Biochemist: What is the target, and where does the binder sit?

Structural biologist: It is a cupin 2 conserved barrel domain-containing protein from Lactobacillales. The binder, a nanobody, is modelled against several strands and neighbouring loops. Every structure and outcome here is a computational estimate, and none has been measured.

Biochemist: The target sequence is: MKLNLPELVNYHNQQIASRSLAKKLGITAQMLVYALDEGESISQESSSQVKLIEVLEGDLAVELADNTKETLSALDLLTIPAGQKHGLMALTRCKFLQLEL

The starting nanobody is: QVQLQESGGGLVQAGGSLRLSCAASGSLSLNDRLGWYRQAPGKEREFVAAIQGGVLIAYRDSVKGRFTISRDNAKNTVYLQMNSLKPEDTAVYYCAARDSSSDDYPYYWGQGTQVTVSS

Computed backbone of the complex, before any changes:
Amino acid sequence: MKLNLPELVNYHNQQIASRSLAKKLGITAQMLVYALDEGESISQESSSQVKLIEVLEGDLAVELADNTKETLSALDLLTIPAGQKHGLMALTRCKFLQLEL
Amino acid sequence: QVQLQESGGGLVQAGGSLRLSCAASGSLSLNDRLGWYRQAPGKEREFVAAIQGGVLIAYRDSVKGRFTISRDNAKNTVYLQMNSLKPEDTAVYYCAARDSSSDDYPYYWGQGTQVTVSS
């Protein structure tokens, strides 16, 4: 199956949109595509699994432990260790892939 | 439940400055998203600036370098310092919060404060 990931979600004013792909792809890992309007954010959270974030378009800021910040642009990949708190904020309208292993 | 109260709006000449304040009450956490939005007559409400956590800050491109969002956690208050104001900045400014502790992630809105920039 071939997918164009950015086409799976659309931007909406003041909204976060997401789409889960695990069942469609027949995989057990959680896999989501997100679209965040400018300035939208996901609050600090942690996962029991390693999280991968790959930016598809736009710019995403990620807050990590100890107030460390990473800024991701298209094709950047970030791994977040299991149990580590992190927050996300769209610096521009952005789309990203999120995978939990 | 979160309640938001804006203050600091008014009339100012182009090139001037204003500082908006938003006092938040209720169950906001330091990780909740706090932000400023604005609405000019006949236009949709638009994003201005947001702050979340320790280091996450975003600005609408047209205000970047002129506006600064900040937060005083001890006072549970968010600020918007607006410098080099332009007539295009004329709008009602709304404080907004998003409570991440709720399953629905609802937005809470203040009543708004008028900012008018004369040419």

Numbering is sequential along each chain, with no antibody scheme, and each mutant is built on the incumbent, the best design so far. In the binder's CDR1, Arg33 hydrogen-bonds to the target's Gly39 backbone and rests against its Glu40. Does R33L undermine that arrangement?

Structural biologist: Yes, predicted binding is far worse, and no reliable pose emerges. Leucine offers neither a side-chain hydrogen bond nor a positive charge, probably a poor match for this acidic spot.

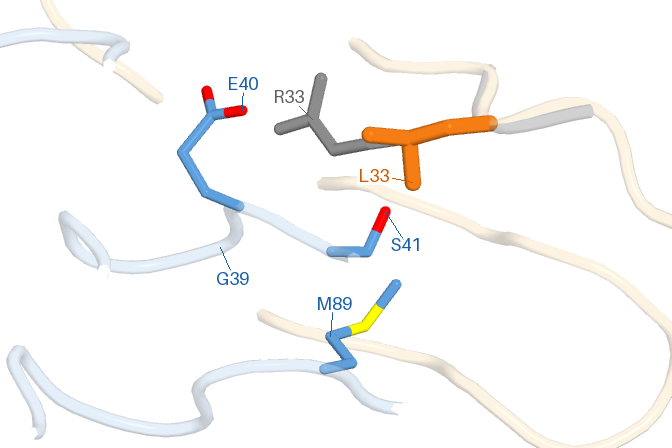
R33L overlaid on the earlier pose, with the old side chain gray, the new one orange, and target Gly39, Glu40, Ser41 and Met89 blue. These views use one predicted model apiece and draw its polar contacts as dashes; the text goes by what most predictions agree on, which may be fewer bonds.

Biochemist: Ala58 in CDR2 touches target Met89 and Leu91. How does A58L affect the favourability of binding?

Structural biologist: It falls sharply in the prediction, and the binder's placement becomes uncertain. The patch is hydrophobic, but may have room only for something small.

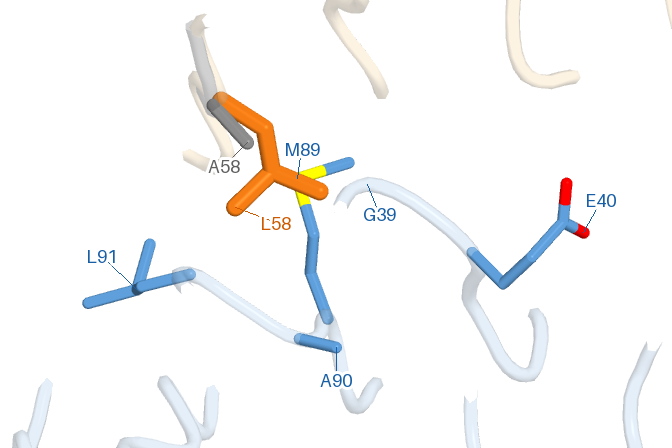
A58L overlaid on the earlier pose, near target Met89, Ala90 and Leu91.

Biochemist: One mutant combines L28I, R33Y, I57T and P106D. Binder Arg33 meets target Gly39 and Glu40, Ile57 grazes target Met89 and Leu91, and Leu28 and Pro106 lack steady contacts. Would skipping it mean missing a better binder?

Structural biologist: No, expected binding declines steeply, with no dependable pose. I suspect the loss of Arg33, but simultaneous changes cannot be disentangled.

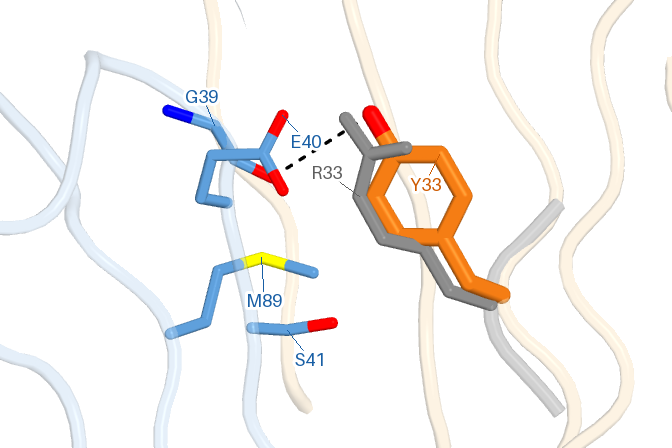
R33Y near target Gly39, Glu40, Ser41 and Met89.

Biochemist: Asn31 in CDR1 lies against target Gln44. Is binding up, down or flat after N31Q?

Structural biologist: About flat, as computed. The glutamine finds no lasting contact, suggesting that this one contributes little.

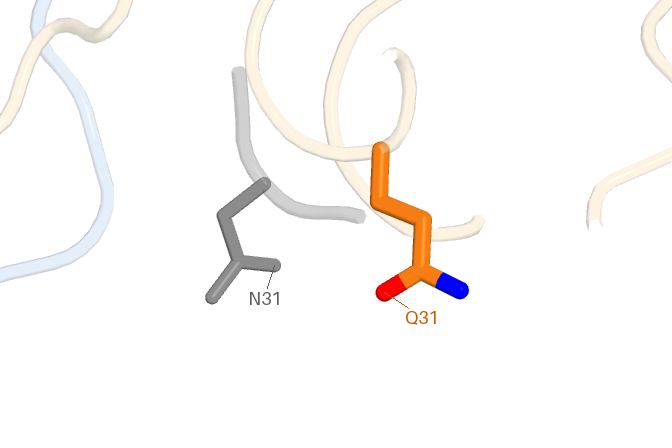
N31Q, with the old binder overlaid on the new pose.

Biochemist: Does R33D undermine what binder Arg33 achieves at target Gly39 and Glu40?

Structural biologist: Yes, modelled binding suffers badly, and the complex is uncertain. Aspartate is short and negative, so it probably loses the backbone bond and repels target Glu40.

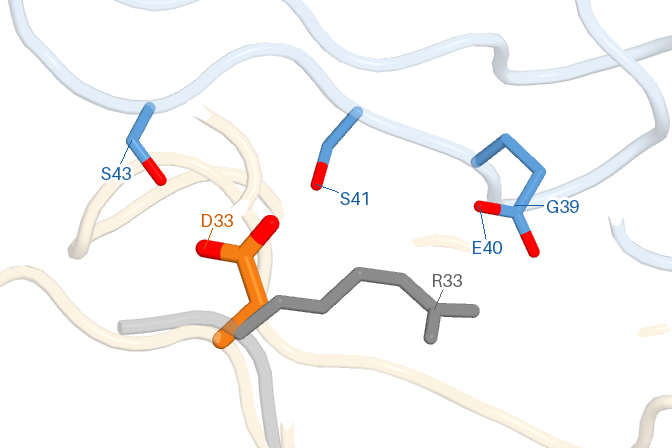
R33D overlaid on the earlier pose, near target Gly39, Glu40, Ser41 and Ser43.

Biochemist: Arg98 in CDR3 forms a salt bridge with target Glu40. How favourable is binding with R98I?

Structural biologist: Much less so, by prediction, and no trustworthy pose appears. Isoleucine cannot pair with a carboxylate, which suggests that this site needs both arginines.

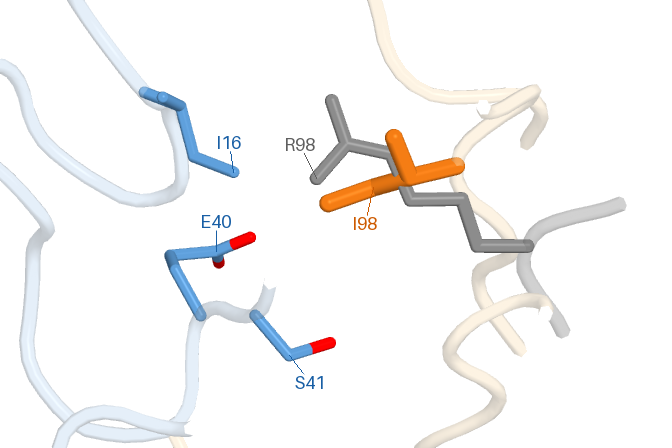
R98I near target Ile16, Glu40 and Ser41.

Biochemist: Pro106 in CDR3 has no steady target contact. Would leaving out P106D on its own cost us a better binder?

Structural biologist: Yes, keep it: it is predicted to bind better and becomes the incumbent. Asp106 makes no steady contact either, but binder Arg98 gains a hydrogen bond to target Ser41, and binder Tyr107 settles against target Glu40. Removing proline's constraint may let the loop seat its other residues better.

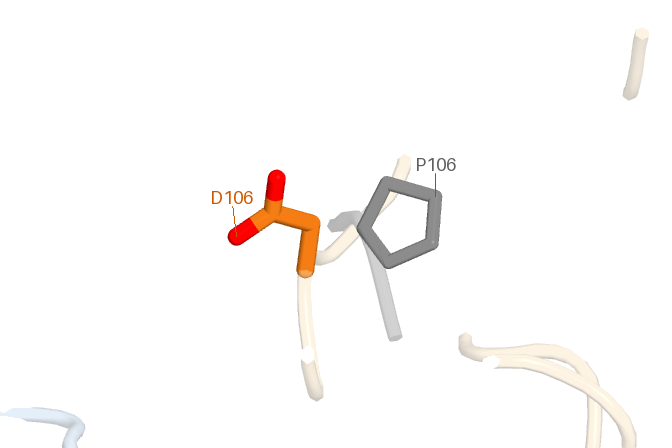
P106D, with no target residue close enough to draw.

Biochemist: In this incumbent, binder Asn31 has no consistent partner. Up, down or flat with N31Q?

Structural biologist: Predicted binding is flat, so Asn31 stays. Glutamine only brushes target Ser43 and Gln44, apparently too lightly to matter.

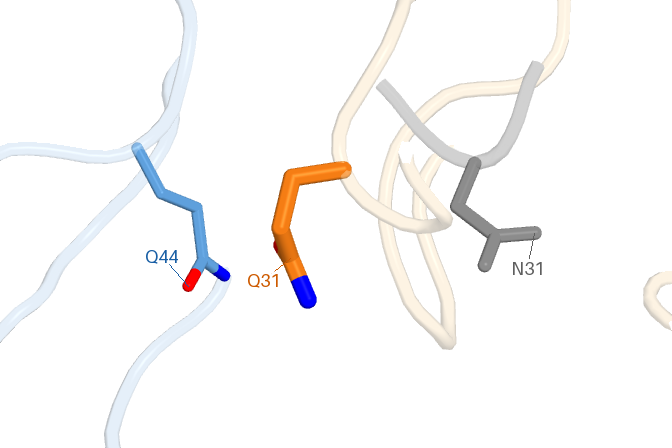
N31Q near target Gln44, with the old binder overlaid on the new pose.

Biochemist: Val55 in CDR2 nestles against target Glu63, Asn67 and Lys69. Does V55G undermine the incumbent?

Structural biologist: Yes, computed binding is far weaker. Glycine scarcely reaches target Glu63 and Lys69, and binder Leu56 loses contact with target Ala61, Val62 and Gly87. Valine probably both fills space and steadies its neighbour.

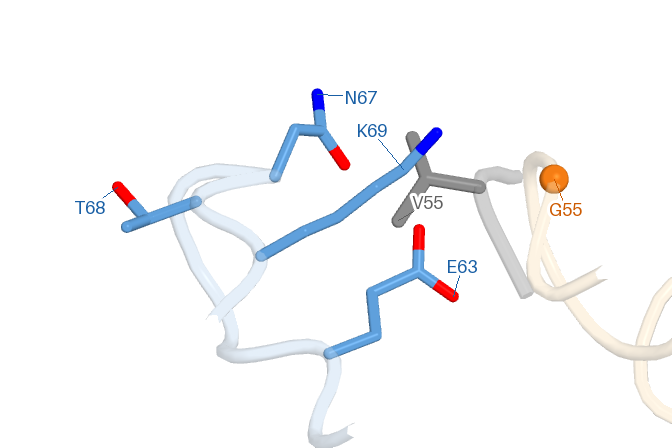
V55G near target Glu63, Asn67, Thr68 and Lys69.

Biochemist: Tyr105 in CDR3 leans on target Ile16. What does Y105E do to the favourability of binding?

Structural biologist: It is predicted to fall a long way. Glutamate hardly touches that isoleucine, and the binder's Arg33, Leu56 and Tyr107 lose interactions with target Ser41, Lys69 and Glu40, respectively. An aromatic ring likely covers this hydrophobic spot better than a carboxylate.

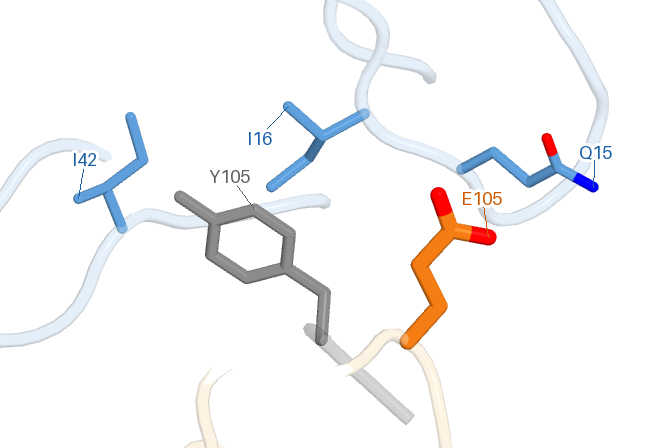
Y105E near target Gln15, Ile16 and Ile42.

Biochemist: Ile57 in CDR2 only skims target Met89 and Leu91. Would omitting I57T mean overlooking an improvement?

Structural biologist: No, expected binding is about the same, and the incumbent stands. Threonine skims the same pair, so this side chain seems to contribute little.

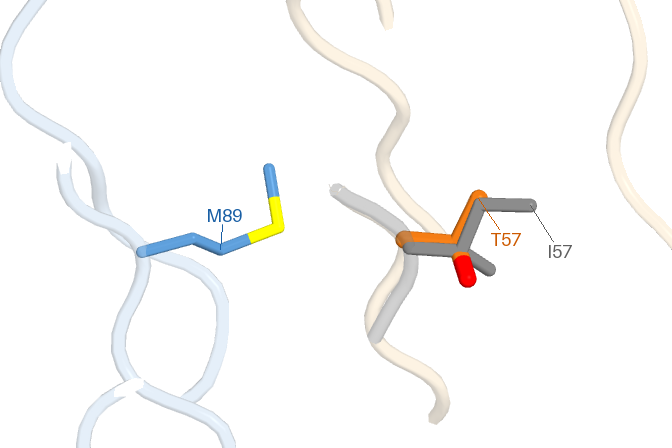
I57T near target Met89.

Biochemist: Gln52 in CDR2 hydrogen-bonds to the target's Ser41 and Ile42 backbone. Which way does binding go after Q52Y?

Structural biologist: Far down, in the prediction. Tyrosine contacts target Ser41, Ile42, Ser43, Gly87 and Met89 and bonds to the Gln44 backbone, while binder Trp109 gains contact with target Gln14. But glutamine's hydrogen bonds disappear, as do those from binder Arg33 to target Ser41 and binder Arg45 to target Gln14. The bulky ring may shift the binder, so more contact need not mean a better fit.

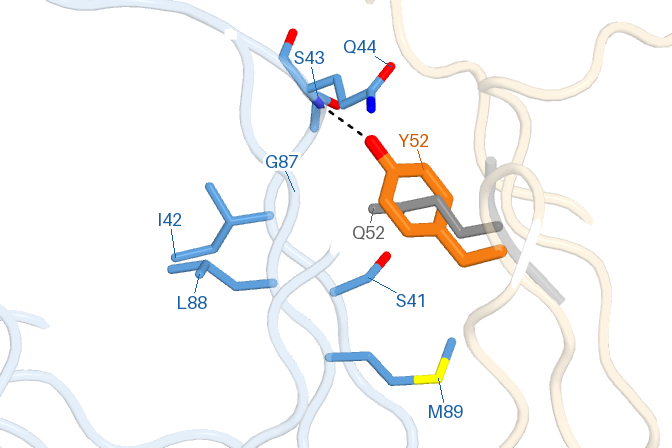
Q52Y near target Ser41, Ile42, Ser43, Gln44, Gly87 and Met89.

Biochemist: Tyr107 in CDR3 both hydrogen-bonds to and rests on target Glu40. Does Y107K undermine that?

Structural biologist: Yes, predicted binding is much poorer, with no convincing pose. Lysine's charge complements glutamate, but apparently cannot replace the ring and its positioned hydroxyl.

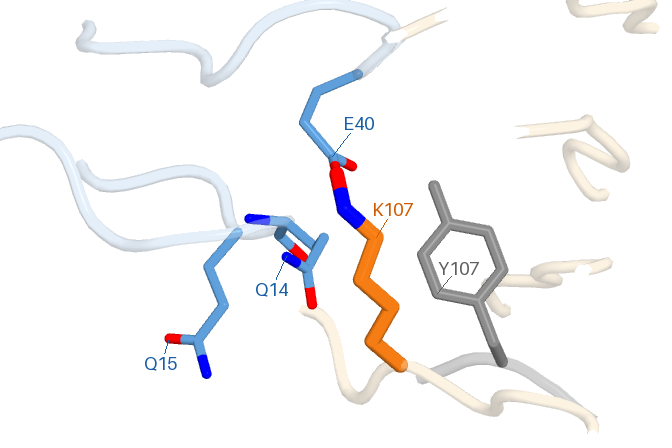
Y107K near target Gln14, Gln15 and Glu40.

Biochemist: Binder Arg33 now hydrogen-bonds to the target's Gly39 backbone and Ser41. How does R33Y alone affect favourability?

Structural biologist: Computed favourability drops steeply, and the binder cannot be placed reliably. With leucine, aspartate and tyrosine all faring poorly, arginine's combination of reach, charge and hydrogen bonding looks important.

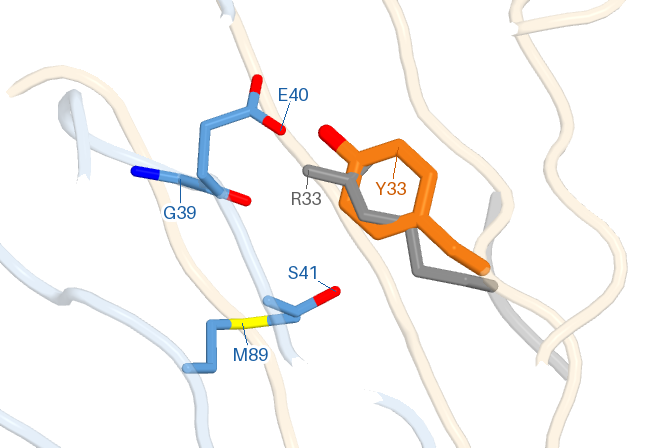
R33Y overlaid on the earlier pose, near target Gly39, Glu40, Ser41 and Met89.

Biochemist: Gly54 in CDR2 bonds through its backbone to target Glu63. Would passing over G54Y mean missing a better binder?

Structural biologist: Yes, predicted binding improves, making this the incumbent. Tyr54 keeps that bond and adds packing against target Asn67, while binder Val55 gains a backbone bond to target Glu63. These gains seem to outweigh losing binder Arg33's bond to target Ser41 and binder Leu56's contact with target Lys69.

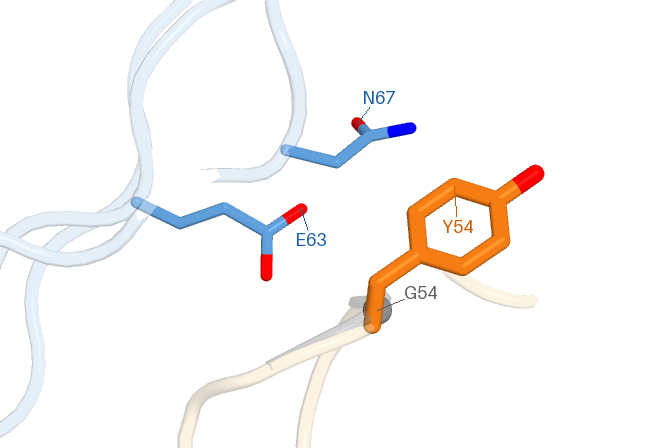
G54Y near target Glu63 and Asn67.

Biochemist: Binder Asn31 again touches target Gln44. Up, down or flat for N31Q here?

Structural biologist: Flat, as modelled, so the incumbent holds. Glutamine touches the same residue, and the two amides seem interchangeable.

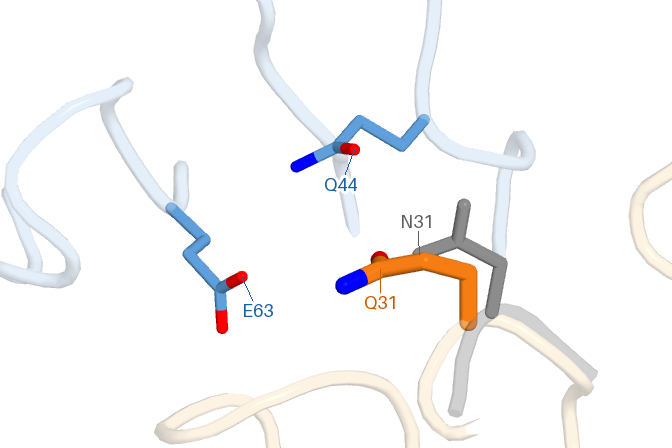
N31Q near target Gln44 and Glu63.

Biochemist: Consider L30I, N31Q, I57T and D106E together. Binder Leu30 and Asp106 lack steady contacts, Asn31 meets target Gln44, and Ile57 grazes target Met89 and Leu91. Does the combination undermine the incumbent?

Structural biologist: No, it builds on it: predicted binding is better, and all four changes are kept. Their own contacts stay the same, though binder Leu56 regains target Lys69. The contacts do not really explain the gain, and no single change can take the credit.

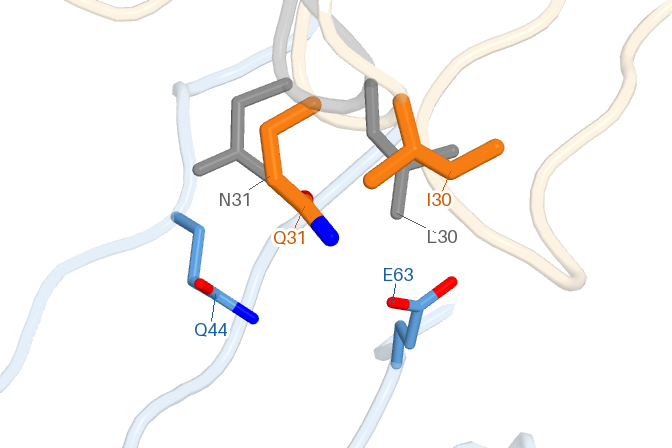
N31Q and L30I, shown with target Gln44 and Glu63.

Biochemist: Binder Val55 sits against target Glu63, Asn67 and Lys69, with a backbone bond to that glutamate. How does favourability respond to V55N?

Structural biologist: It falls greatly in the prediction. Asparagine keeps the backbone bond and adds a hydrogen bond to the target's Asn67 backbone, but loses valine's packing. As with glycine, that loss seems decisive.

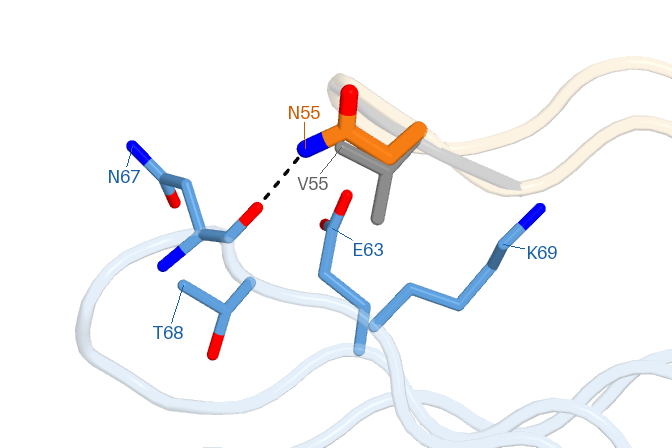
V55N near target Glu63, Asn67, Thr68 and Lys69.

Biochemist: Which design comes out best overall?

Structural biologist: The one carrying L30I, N31Q, G54Y, I57T and P106E relative to the start. It is predicted to bind far better than the starting nanobody, with a confidently modelled interface.

Its sequence is: QVQLQESGGGLVQAGGSLRLSCAASGSLSIQDRLGWYRQAPGKEREFVAAIQGYVLTAYRDSVKGRFTISRDNAKNTVYLQMNSLKPEDTAVYYCAARDSSSDDYEYYWGQGTQVTVSS

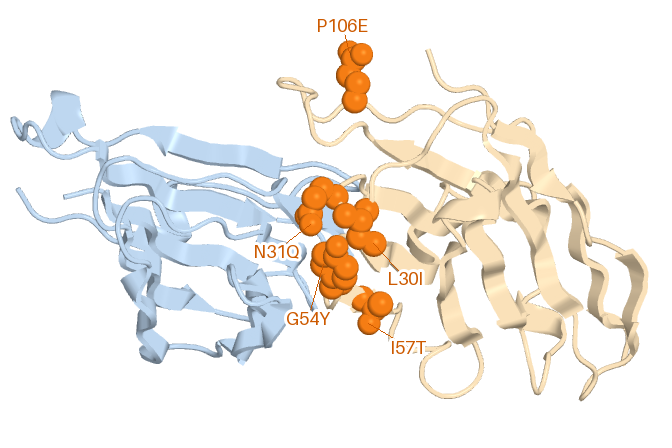
The final complex, with the target pale blue, the binder pale orange, and side chains that differ from the start as orange spheres.

Biochemist: So what does this target want from a binder?

Structural biologist: Around target residues Gly39 to Ser43, the predictions favour a polar network made by the binder's Arg33, Gln52, Arg98 and Tyr107: two long cations, an amide and an aromatic hydroxyl. They also favour nonpolar packing, with binder Tyr105 on target Ile16, a small Ala58 against target Met89 and Leu91, and Val55 beside the binder's extensively engaged, though never varied, Leu56.

The predicted gains come from tyrosine at binder position 54, an acidic residue replacing proline at 106, and a combined change whose parts remain unresolved. Positions 31 and 57 tolerate the modest swaps tried. The predictions argue against removing either arginine, trading Tyr105 or Tyr107 for a charged residue, adding bulk at 52 or 58, and giving up Val55's packing, even for an extra hydrogen bond.